# Fitting an antibody to a polar face of 7,8-dihydroneopterin aldolase

A polar protein surface is already well served by water. To bind there, an antibody has to displace that water and repay the cost with well-placed hydrogen bonds, paired charges and close packing. This site on 7,8-dihydroneopterin aldolase poses that problem, with acids, amides and a few aromatic rings spread across helix, strand and loop.

Target sequence: MVTIVGLENYKVYATHGAYDFEKNKSQPFVFSIWATLANEEIGDKLENTLNYADLQDAVENVVVNSDPVNLMETLCSNLVSELNSNLLINEIKIRVEKPNAPLPKEGGLAIVEHHWTRV

Starting antibody Fv: VH: QVQLVQSGAEVKKPGASVKVSCKASGYTFIEFQTHWVRQAPGQGLEWMGYIYPGSGYTQYNEKFKGKATMTSDTSASTAYMELSSLRSDDTAVYYCARRDPKIPFLGYWGQGTTVTVSS VL: DIVMTQSPSTLSASVGDRVTITCKASQSVKNKLAWYQQKPGKAPKLLISDATKLQSGVPSRFSGSGSGTEFTLTISSLQPDDFATYFCQQRHNSPYTFGQGTKLEIK

Co-folded model of the target and the binder:
Amino acid sequence: MVTIVGLENYKVYATHGAYDFEKNKSQPFVFSIWATLANEEIGDKLENTLNYADLQDAVENVVVNSDPVNLMETLCSNLVSELNSNLLINEIKIRVEKPNAPLPKEGGLAIVEHHWTRV
Amino acid sequence: QVQLVQSGAEVKKPGASVKVSCKASGYTFIEFQTHWVRQAPGQGLEWMGYIYPGSGYTQYNEKFKGKATMTSDTSASTAYMELSSLRSDDTAVYYCARRDPKIPFLGYWGQGTTVTVSS
Amino acid sequence: DIVMTQSPSTLSASVGDRVTITCKASQSVKNKLAWYQQKPGKAPKLLISDATKLQSGVPSRFSGSGSGTEFTLTISSLQPDDFATYFCQQRHNSPYTFGQGTKLEIK
């Protein structure tokens, strides 16, 4: 049995981006995070599982309260580093969406997905 | 123009509760954290926590967990802080302030709300 | 919790003086430090962000320096409008603690 604890479509505002104008203008970022638990048995105990509020905390700390970065890939790597110190987590999948990304053509949704697995 | 207007002074007896309001204008309320800071008479500033109105996410200084409850009404662009089980040492000026993601500190402050707790 | 300790607690100075206020963190806060000015009966006003970045509308006689655990706010030539209480705040780790304040008084 595999248990995944997830946070889907958590929207925050921040100034990440490679262009100078992005660093001066707030824009939305949408995060979805799925953490696969190492424990097969939870036993109705909070200590054996991940609180999905911990996923919200990770996004606030890494994305909102930290300095701007250039790439969404960097946000994902930083989120993995924030979360993988918790030994209850065996795998992490992160999807970040940048709906207002400055794309050269109209249309599309800029995303990055990041997968991490404990070795 | 960015403006935070707080509710008026309150005089309360020990054991009561009080709810301070902070009405925001001149910006998109859900895009910014609203922080609460207290200042006891003749004392320094204490960071109490923040609310992110878009998601309802809150982060509290552990010192104020159980004492303070931060909420918001996004349709009214108003943040609230409720103090419960008031004691005389809760007498203070309470400020709301907006964090700007670009500056990542408290750039805009309300005028403060004086809460006096006396028998 | 990161403890922010300011010195001196009270500073007396004359118009035209060069004034330095120090803020010390109990552990490194990198450059994640701000300085605020507060006058009696008023809300704090942000002067400097991220240790050195002067805010719009703040006079150039104010400057900040430092990183890690020690930070300074300097007023190069004190003006009558500068007599106030000054606070540092770190944003490195929650809770985002303030220093206890430094009251700058007219001599």
């Amino acid at each position: 049995m595999v248990t995944i604890v997830g946070l889907e479509n958590y929207k925050v505002y921040a100034t990440h981006g490679a262009y100078d104008f992005e660093k001066n203008k707030s824009q939305p970022f949408v995060f979805s995070i799925w953490a696969t638990l190492a424990n097969e048995e939870i036993g109705d105990k909070l200590e054996n599982t991940l609180n999905y509020a911990d996923l919200q905390d990770a996004v606030e700390n890494v994305v909102v309260n930290s300095d701007p970065v250039n790439l969404m890939e960097t946000l994902c790597s930083n989120l993995v580093s924030e979360l993988n110190s918790n030994l209850l987590i065996n795998e992490i999948k992160i999807r970040v969406e940048k709906p207002n990304a400055p794309l050269p053509k109209e249309g599309g949704l800029a995303i990055v997905e990041h997968h991490w697995t404990r070795v | 123009q960015v403006q935070l207007v707080q509710s008026g002074a309150e005089v309360k007896k020990p054991g009561a509760s009080v709810k301070v309001s902070c009405k925001a204008s001149g910006y998109t309320f859900i895009e910014f954290q609203t922080h609460w800071v207290r200042q006891a008479p003749g004392q320094g500033l204490e960071w109490m926590g923040y609310i992110y109105p878009g998601s309802g996410y809150t982060q509290y200084n552990e010192k104020f967990k159980g004492k303070a409850t931060m909420t918001s009404d996004t349709s009214a662009s108003t943040a609230y802080m409720e103090l419960s089980s008031l004691r005389s040492d809760d007498t203070a000026v309470y400020y709301c302030a907006r964090r700007d993601p670009k500056i990542p500190f408290l750039g805009y402050w309300g005028q403060g709300t004086t809460v006096t707790v006396s028998s | 919790d990161i403890v922010m300790t300011q010195s001196p607690s009270t500073l007396s100075a004359s118009v035209g003086d060069r004034v330095t206020i120090t803020c010390k963190a109990s552990q490194s806060v990198k450059n994640k430090l701000a300085w605020y000015q507060q006058k009696p009966g008023k809300a704090p006003k942000l002067l400097i962000s991220d240790a050195t970045k002067l805010q719009s509308g703040v006079p150039s006689r104010f400057s900040g320096s430092g990183s890690g655990t020690e930070f300074t706010l300097t007023i190069s030539s004190l003006q009558p409008d500068d007599f106030a209480t000054y606070f540092c705040q770190q944003r490195h780790n929650s809770p985002y603690t303030f220093g206890q304040g430094t009251k700058l008084e007219i001599k």

All structures and outcomes described here are computed predictions, and none is a laboratory measurement. HC and LC mark the antibody's heavy and light chains, each numbered sequentially rather than by an antibody convention. Every variant is compared with its parent, the best design up to that point.

## 1. HC R99S

Problem: What happens when HC R99S puts a small hydroxyl side chain in place of an arginine in CDR-H3?

Solution: The result is a large predicted loss. HC R99 donates a hydrogen bond to the backbone of target V64, which serine is probably too short to reach. The variant cannot be placed reliably on the target, so its own contacts are unknown.

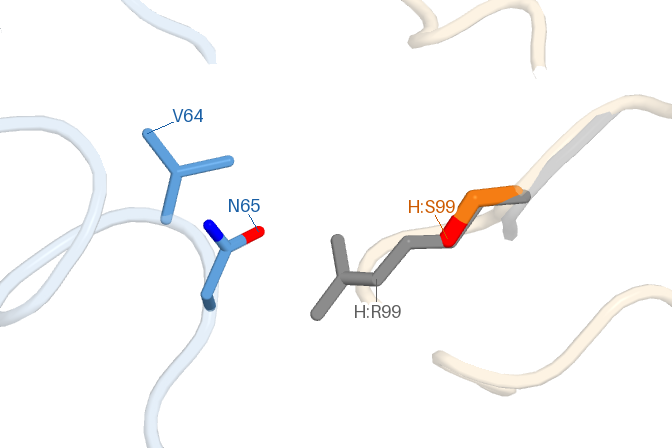
HC R99S is overlaid on the parent's pose near target V64 and N65, with the old side chain gray, the new one orange and target residues blue. Dashes in these pictures mark polar contacts in a single prediction; the text follows the consensus of the predictions, so the two can differ.

## 2. LC R91S

Problem: How does the same exchange fare in CDR-L3, as LC R91S?

Solution: This variant is predicted to bind far worse. LC R91 forms a salt bridge with target D67 and a hydrogen bond to the backbone of target N65. Serine has neither the charge nor the length, which may be why no dependable binding arrangement emerges.

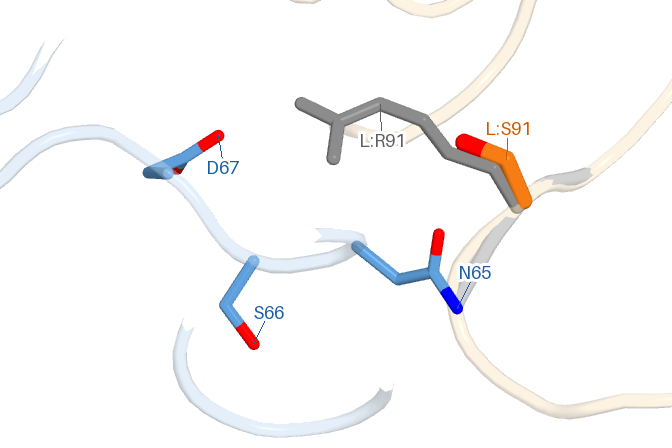
LC R91S is overlaid on the parent's pose beside target N65, S66 and D67.

## 3. HC P104L

Problem: What does HC P104L do by exchanging a CDR-H3 proline for leucine?

Solution: It brings a large predicted gain, and this variant becomes the parent. The proline makes no consistent contact, whereas leucine rests against target S66. HC R99 also gains packing against target V64 and a hydrogen bond to target N65, although HC S55 loses its hydrogen bond to target Y10 and LC K32 its salt bridge with target D67. Leucine's reach, perhaps helped by a backbone freed from the proline ring, seems to seat the loop better.

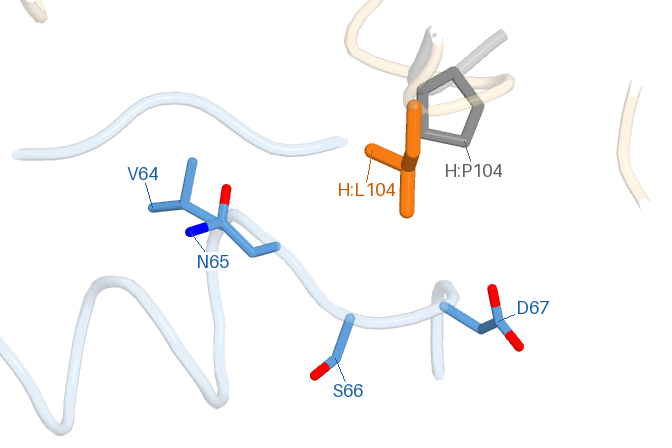
HC P104L is shown with target V64, N65, S66 and D67.

## 4. LC R91K

Problem: Can lysine stand in for arginine in CDR-L3, given that LC R91K keeps the positive charge?

Solution: The mutation is a predicted loss. Arginine's salt bridge with target D67 disappears and the lysine only grazes target N65, though LC K32 now pairs with target D67. Together with the serine result, this suggests that arginine's length and flat, forked tip matter beyond its charge.

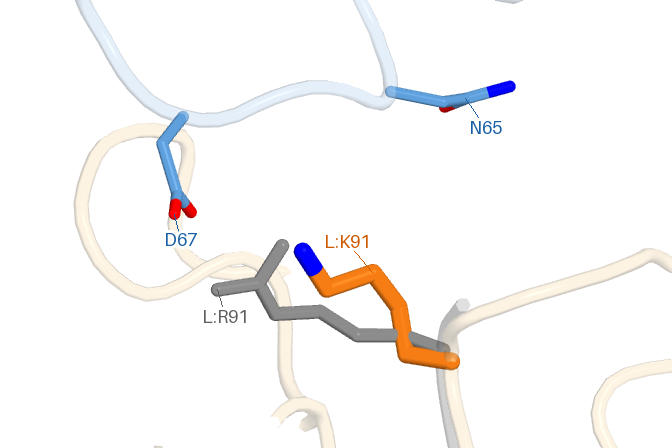
LC R91K is shown with target N65 and D67.

## 5. HC K102E

Problem: How does the design respond when HC K102E reverses a charge in CDR-H3?

Solution: Predicted binding is about the same, and the parent stays. HC K102 lies against target K23 and N24 and hydrogen-bonds to the latter, while glutamate merely brushes target K23. The lysine's contacts appear to be worth little, perhaps because water replaces them easily.

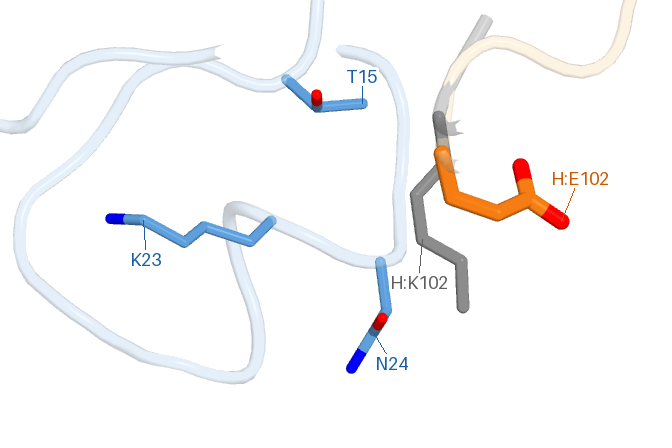
HC K102E is shown with target T15, K23 and N24.

## 6. HC Y57K

Problem: What follows when HC Y57K trades an aromatic ring in CDR-H2 for a flexible, positive side chain?

Solution: The variant is predicted to bind worse. HC Y57 packs against target Q56 and E60 and hydrogen-bonds to target D57. Lysine makes a salt bridge with that aspartate and still meets target E60, but leaves target Q56. Elsewhere, HC I30 gains contact with target Y13 and LC Y96 loses its hydrogen bond to target N65. The new charge pair apparently cannot replace tyrosine's broad fit on the helix.

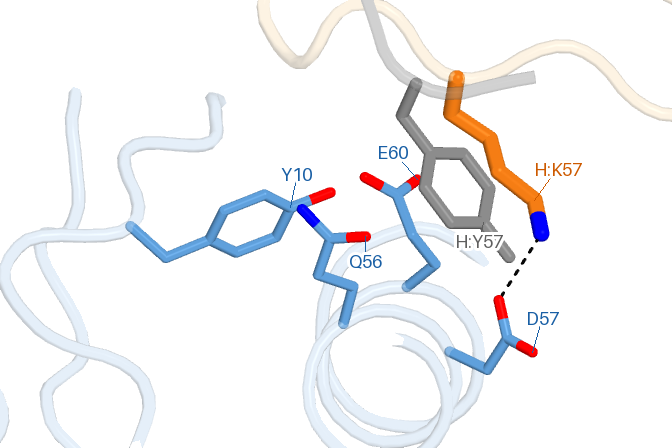
HC Y57K is shown with target Y10, Q56, D57 and E60.

## 7. HC R99S

Problem: How does HC R99S behave with leucine now at HC position 104?

Solution: Again there is a large predicted loss. In this parent, HC R99 packs against target V64 and hydrogen-bonds to both its backbone and target N65. Serine yields no trustworthy model of the complex, suggesting that the leucine cannot cover for the arginine.

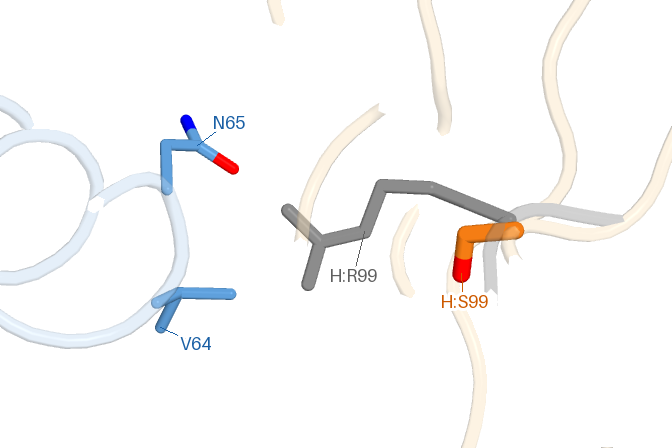
HC R99S is superimposed on the parent's pose beside target V64 and N65.

## 8. HC E31F

Problem: What is the effect of HC E31F, which turns an acidic CDR-H1 residue into a hydrophobic aromatic one?

Solution: Binding is predicted to be far worse. HC E31 lies against target Y13, and although a ring might seem a natural partner for that tyrosine, the variant finds no reliable placement. Added bulk or lost polarity could be responsible, but the contacts do not settle it.

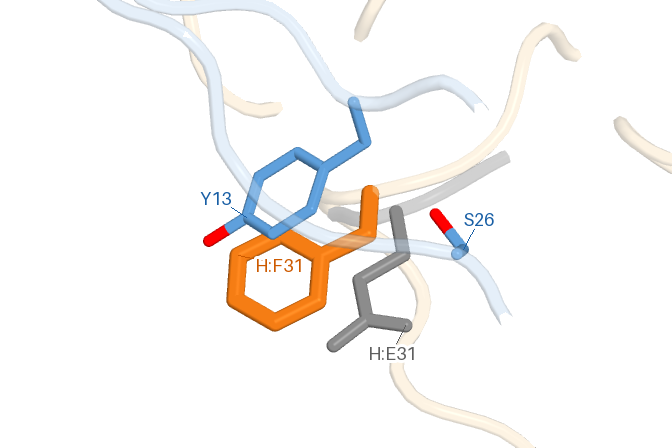
HC E31F is overlaid on the parent's pose near target Y13 and S26.

## 9. HC Y57H

Problem: Does a smaller, more polar ring suit CDR-H2, as in HC Y57H?

Solution: The mutation gives a large predicted loss, and the variant's position on the target is uncertain. Histidine may be too short to cover target Q56 and E60 while also bonding to target D57, as tyrosine does. Aromatic character alone seems insufficient.

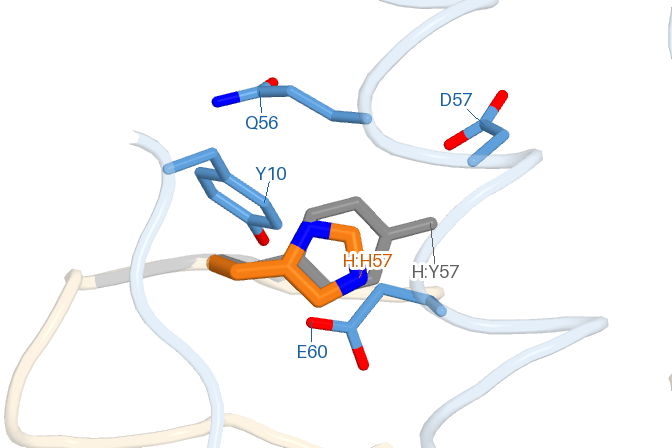
HC Y57H is superimposed on the parent's pose with target Y10, Q56, D57 and E60.

## 10. HC Y52H

Problem: What does the same ring exchange do elsewhere in CDR-H2, as HC Y52H?

Solution: Predicted binding is essentially unchanged, so the parent is kept. HC Y52 packs against target V12, Y13 and V64 and hydrogen-bonds to the backbone of target Y13. Histidine retains the contact with target V64 and bonds to target E60 instead. Either the trade is even, or tyrosine's contacts bring little net benefit.

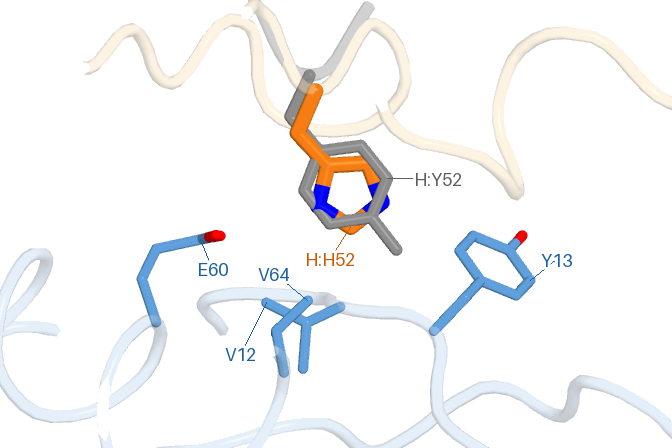
HC Y52H is shown with target V12, Y13, E60 and V64.

## 11. HC R99Q

Problem: Can a neutral amide, longer than serine, serve in CDR-H3 through HC R99Q?

Solution: This variant is predicted to bind far worse, with no dependable bound structure. Glutamine can donate hydrogen bonds, but it is shorter than arginine and uncharged. As with serine, the likely difficulty is reproducing arginine's hold on target V64 and N65.

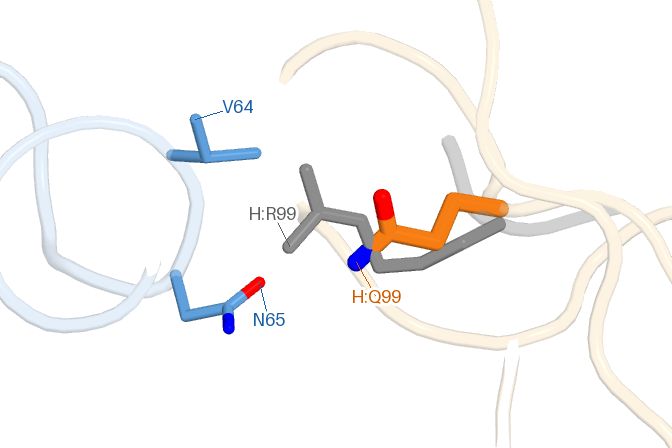
HC R99Q is overlaid on the parent's pose beside target V64 and N65.

## 12. HC Y52E

Problem: What happens when HC Y52E brings a negative charge into CDR-H2?

Solution: A large predicted loss follows. The ring that meets target V12, Y13 and V64 is gone, and no clear binding mode takes shape. Since histidine here reaches target E60, a glutamate might be repelled by that acid, or be costly to bury beside the valines.

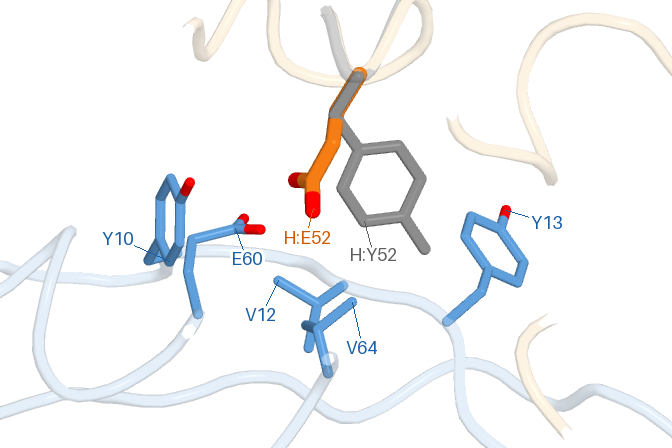
HC Y52E is overlaid on the parent's pose among target Y10, V12, Y13, E60 and V64.

## 13. HC Y52G

Problem: What if HC Y52G removes this CDR-H2 side chain altogether?

Solution: The variant is predicted to bind better and becomes the parent, with HC P104L retained. Glycine keeps none of tyrosine's steady contacts, and HC R99 stops packing against target V64. However, HC I30 now meets target Y13, and LC K32 regains its salt bridge with target D67. Glycine may give the surrounding loops room to settle, without the charge that glutamate introduces.

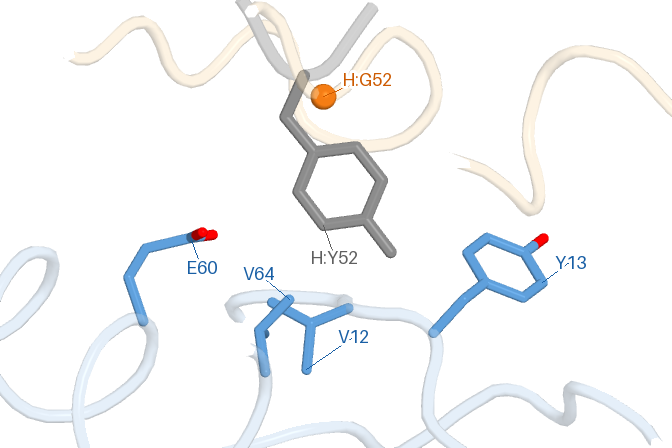
HC Y52G is shown with target V12, Y13, E60 and V64.

## 14. HC Q33G

Problem: How does glycine fare in CDR-H1, with HC Q33G?

Solution: Here it produces a large predicted loss. HC Q33 hydrogen-bonds to target N65, and without its side chain the complex cannot be modelled with confidence. The amide probably helps locate the antibody on this target loop, though extra backbone flexibility could also contribute to the loss.

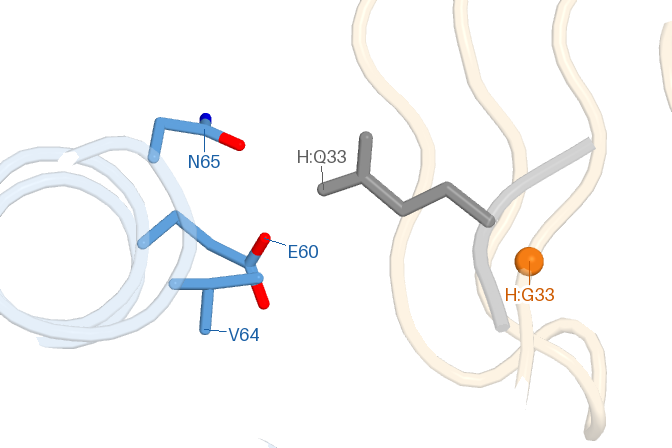
HC Q33G is superimposed on the parent's pose near target E60, V64 and N65.

## 15. HC Y57T

Problem: What comes of HC Y57T, which keeps a hydroxyl in CDR-H2 but puts it on a short, branched side chain?

Solution: The variant is predicted to bind far worse. Tyrosine spans target Q56, D57 and E60 and hydrogen-bonds to the aspartate. Of these, threonine touches only E60, and it bonds to target Y10 instead. Packing is also lost between HC I30 and target Y13, and between HC S55 and target Y10. The hydroxyl seems to need the ring to position it.

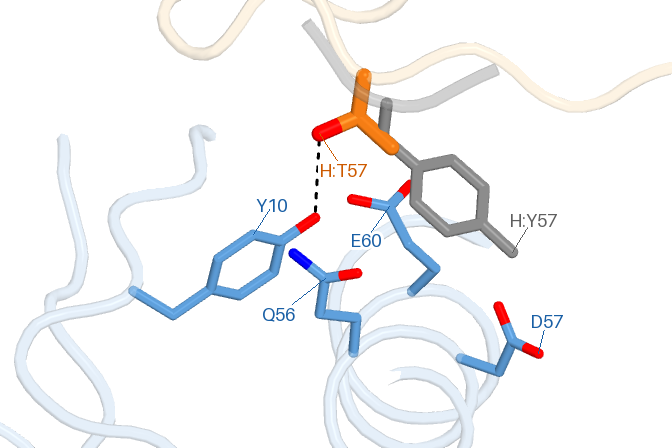
HC Y57T is shown with target Y10, Q56, D57 and E60.

## 16. HC L104Q

Problem: How does a polar side chain of similar size compare with leucine in CDR-H3, as in HC L104Q?

Solution: It is a predicted loss. Glutamine keeps leucine's contact with target S66, adds a hydrogen bond to that residue's backbone and also packs against target N65. The contacts alone do not explain the outcome. Stripping water from the amide may cost more than the new bond returns.

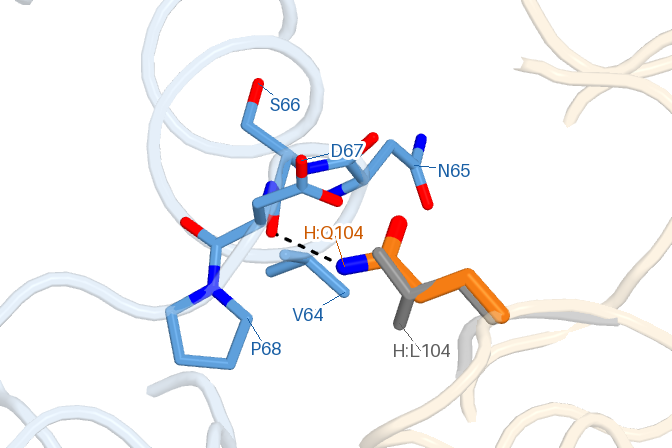
HC L104Q is shown with target V64, N65, S66, D67 and P68.

## 17. HC Y57K

Problem: What does HC Y57K do when CDR-H2 already carries glycine at position 52?

Solution: In this parent, the predicted loss is large. Lysine again pairs with target D57 and rests on target E60, but gives up tyrosine's packing against target Q56 and D57. The penalty is greater than before, perhaps because the loop relies more on HC Y57 once its neighbouring ring is gone.

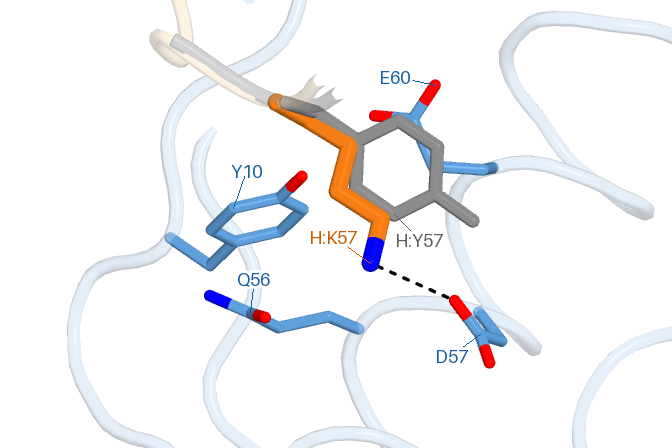
HC Y57K is shown beside target Y10, Q56, D57 and E60.

## The resulting design

The best design overall carries HC P104L and HC Y52G. It is predicted to bind far better than the start, and its interface is modelled with confidence.

Final antibody Fv: VH: QVQLVQSGAEVKKPGASVKVSCKASGYTFIEFQTHWVRQAPGQGLEWMGYIGPGSGYTQYNEKFKGKATMTSDTSASTAYMELSSLRSDDTAVYYCARRDPKILFLGYWGQGTTVTVSS VL: DIVMTQSPSTLSASVGDRVTITCKASQSVKNKLAWYQQKPGKAPKLLISDATKLQSGVPSRFSGSGSGTEFTLTISSLQPDDFATYFCQQRHNSPYTFGQGTKLEIK

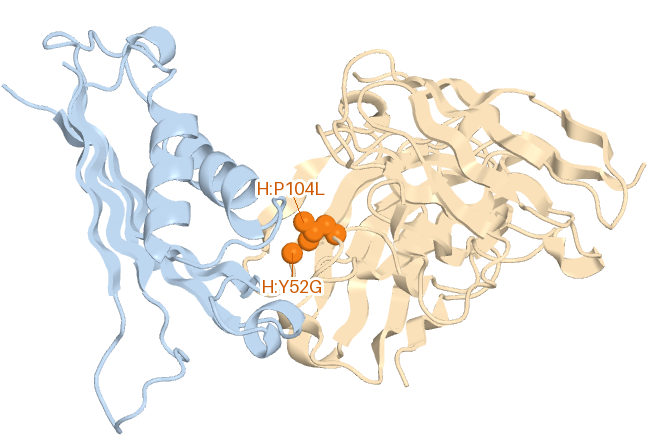
The whole final complex is shown with the target pale blue, the antibody pale orange and the HC Y52G and HC P104L sites as orange spheres.

## What this target wants from a binder

The predictions favor precise polar partners for the target stretch from V64 to D67. Arginine at HC 99 bonds to the backbone of target V64 and to target N65, glutamine at HC 33 also engages that asparagine, and arginine at LC 91 pairs with target D67. Every shorter replacement tried at these positions is a predicted loss, even lysine at LC 91. Beside target S66, hydrophobic leucine at HC 104 is preferred to proline or glutamine.

Along the target helix, the predictions favor tyrosine at HC 57, whose ring and hydroxyl are not matched by lysine, histidine or threonine. HC 52 does best as glycine, tolerates a ring and is a poor place for an acid. HC 31 is better left as glutamate than made phenylalanine, while HC 102 accepts either charge. HC Y50 bonds to target E60 and N65, and LC D50 sits near the like charge of target D67, but no variant tests either position.

Above all, avoid judging a mutation by its own contacts alone. On this surface, a new salt bridge or hydrogen bond can accompany a predicted loss, and removing a well-packed side chain can bring a predicted gain.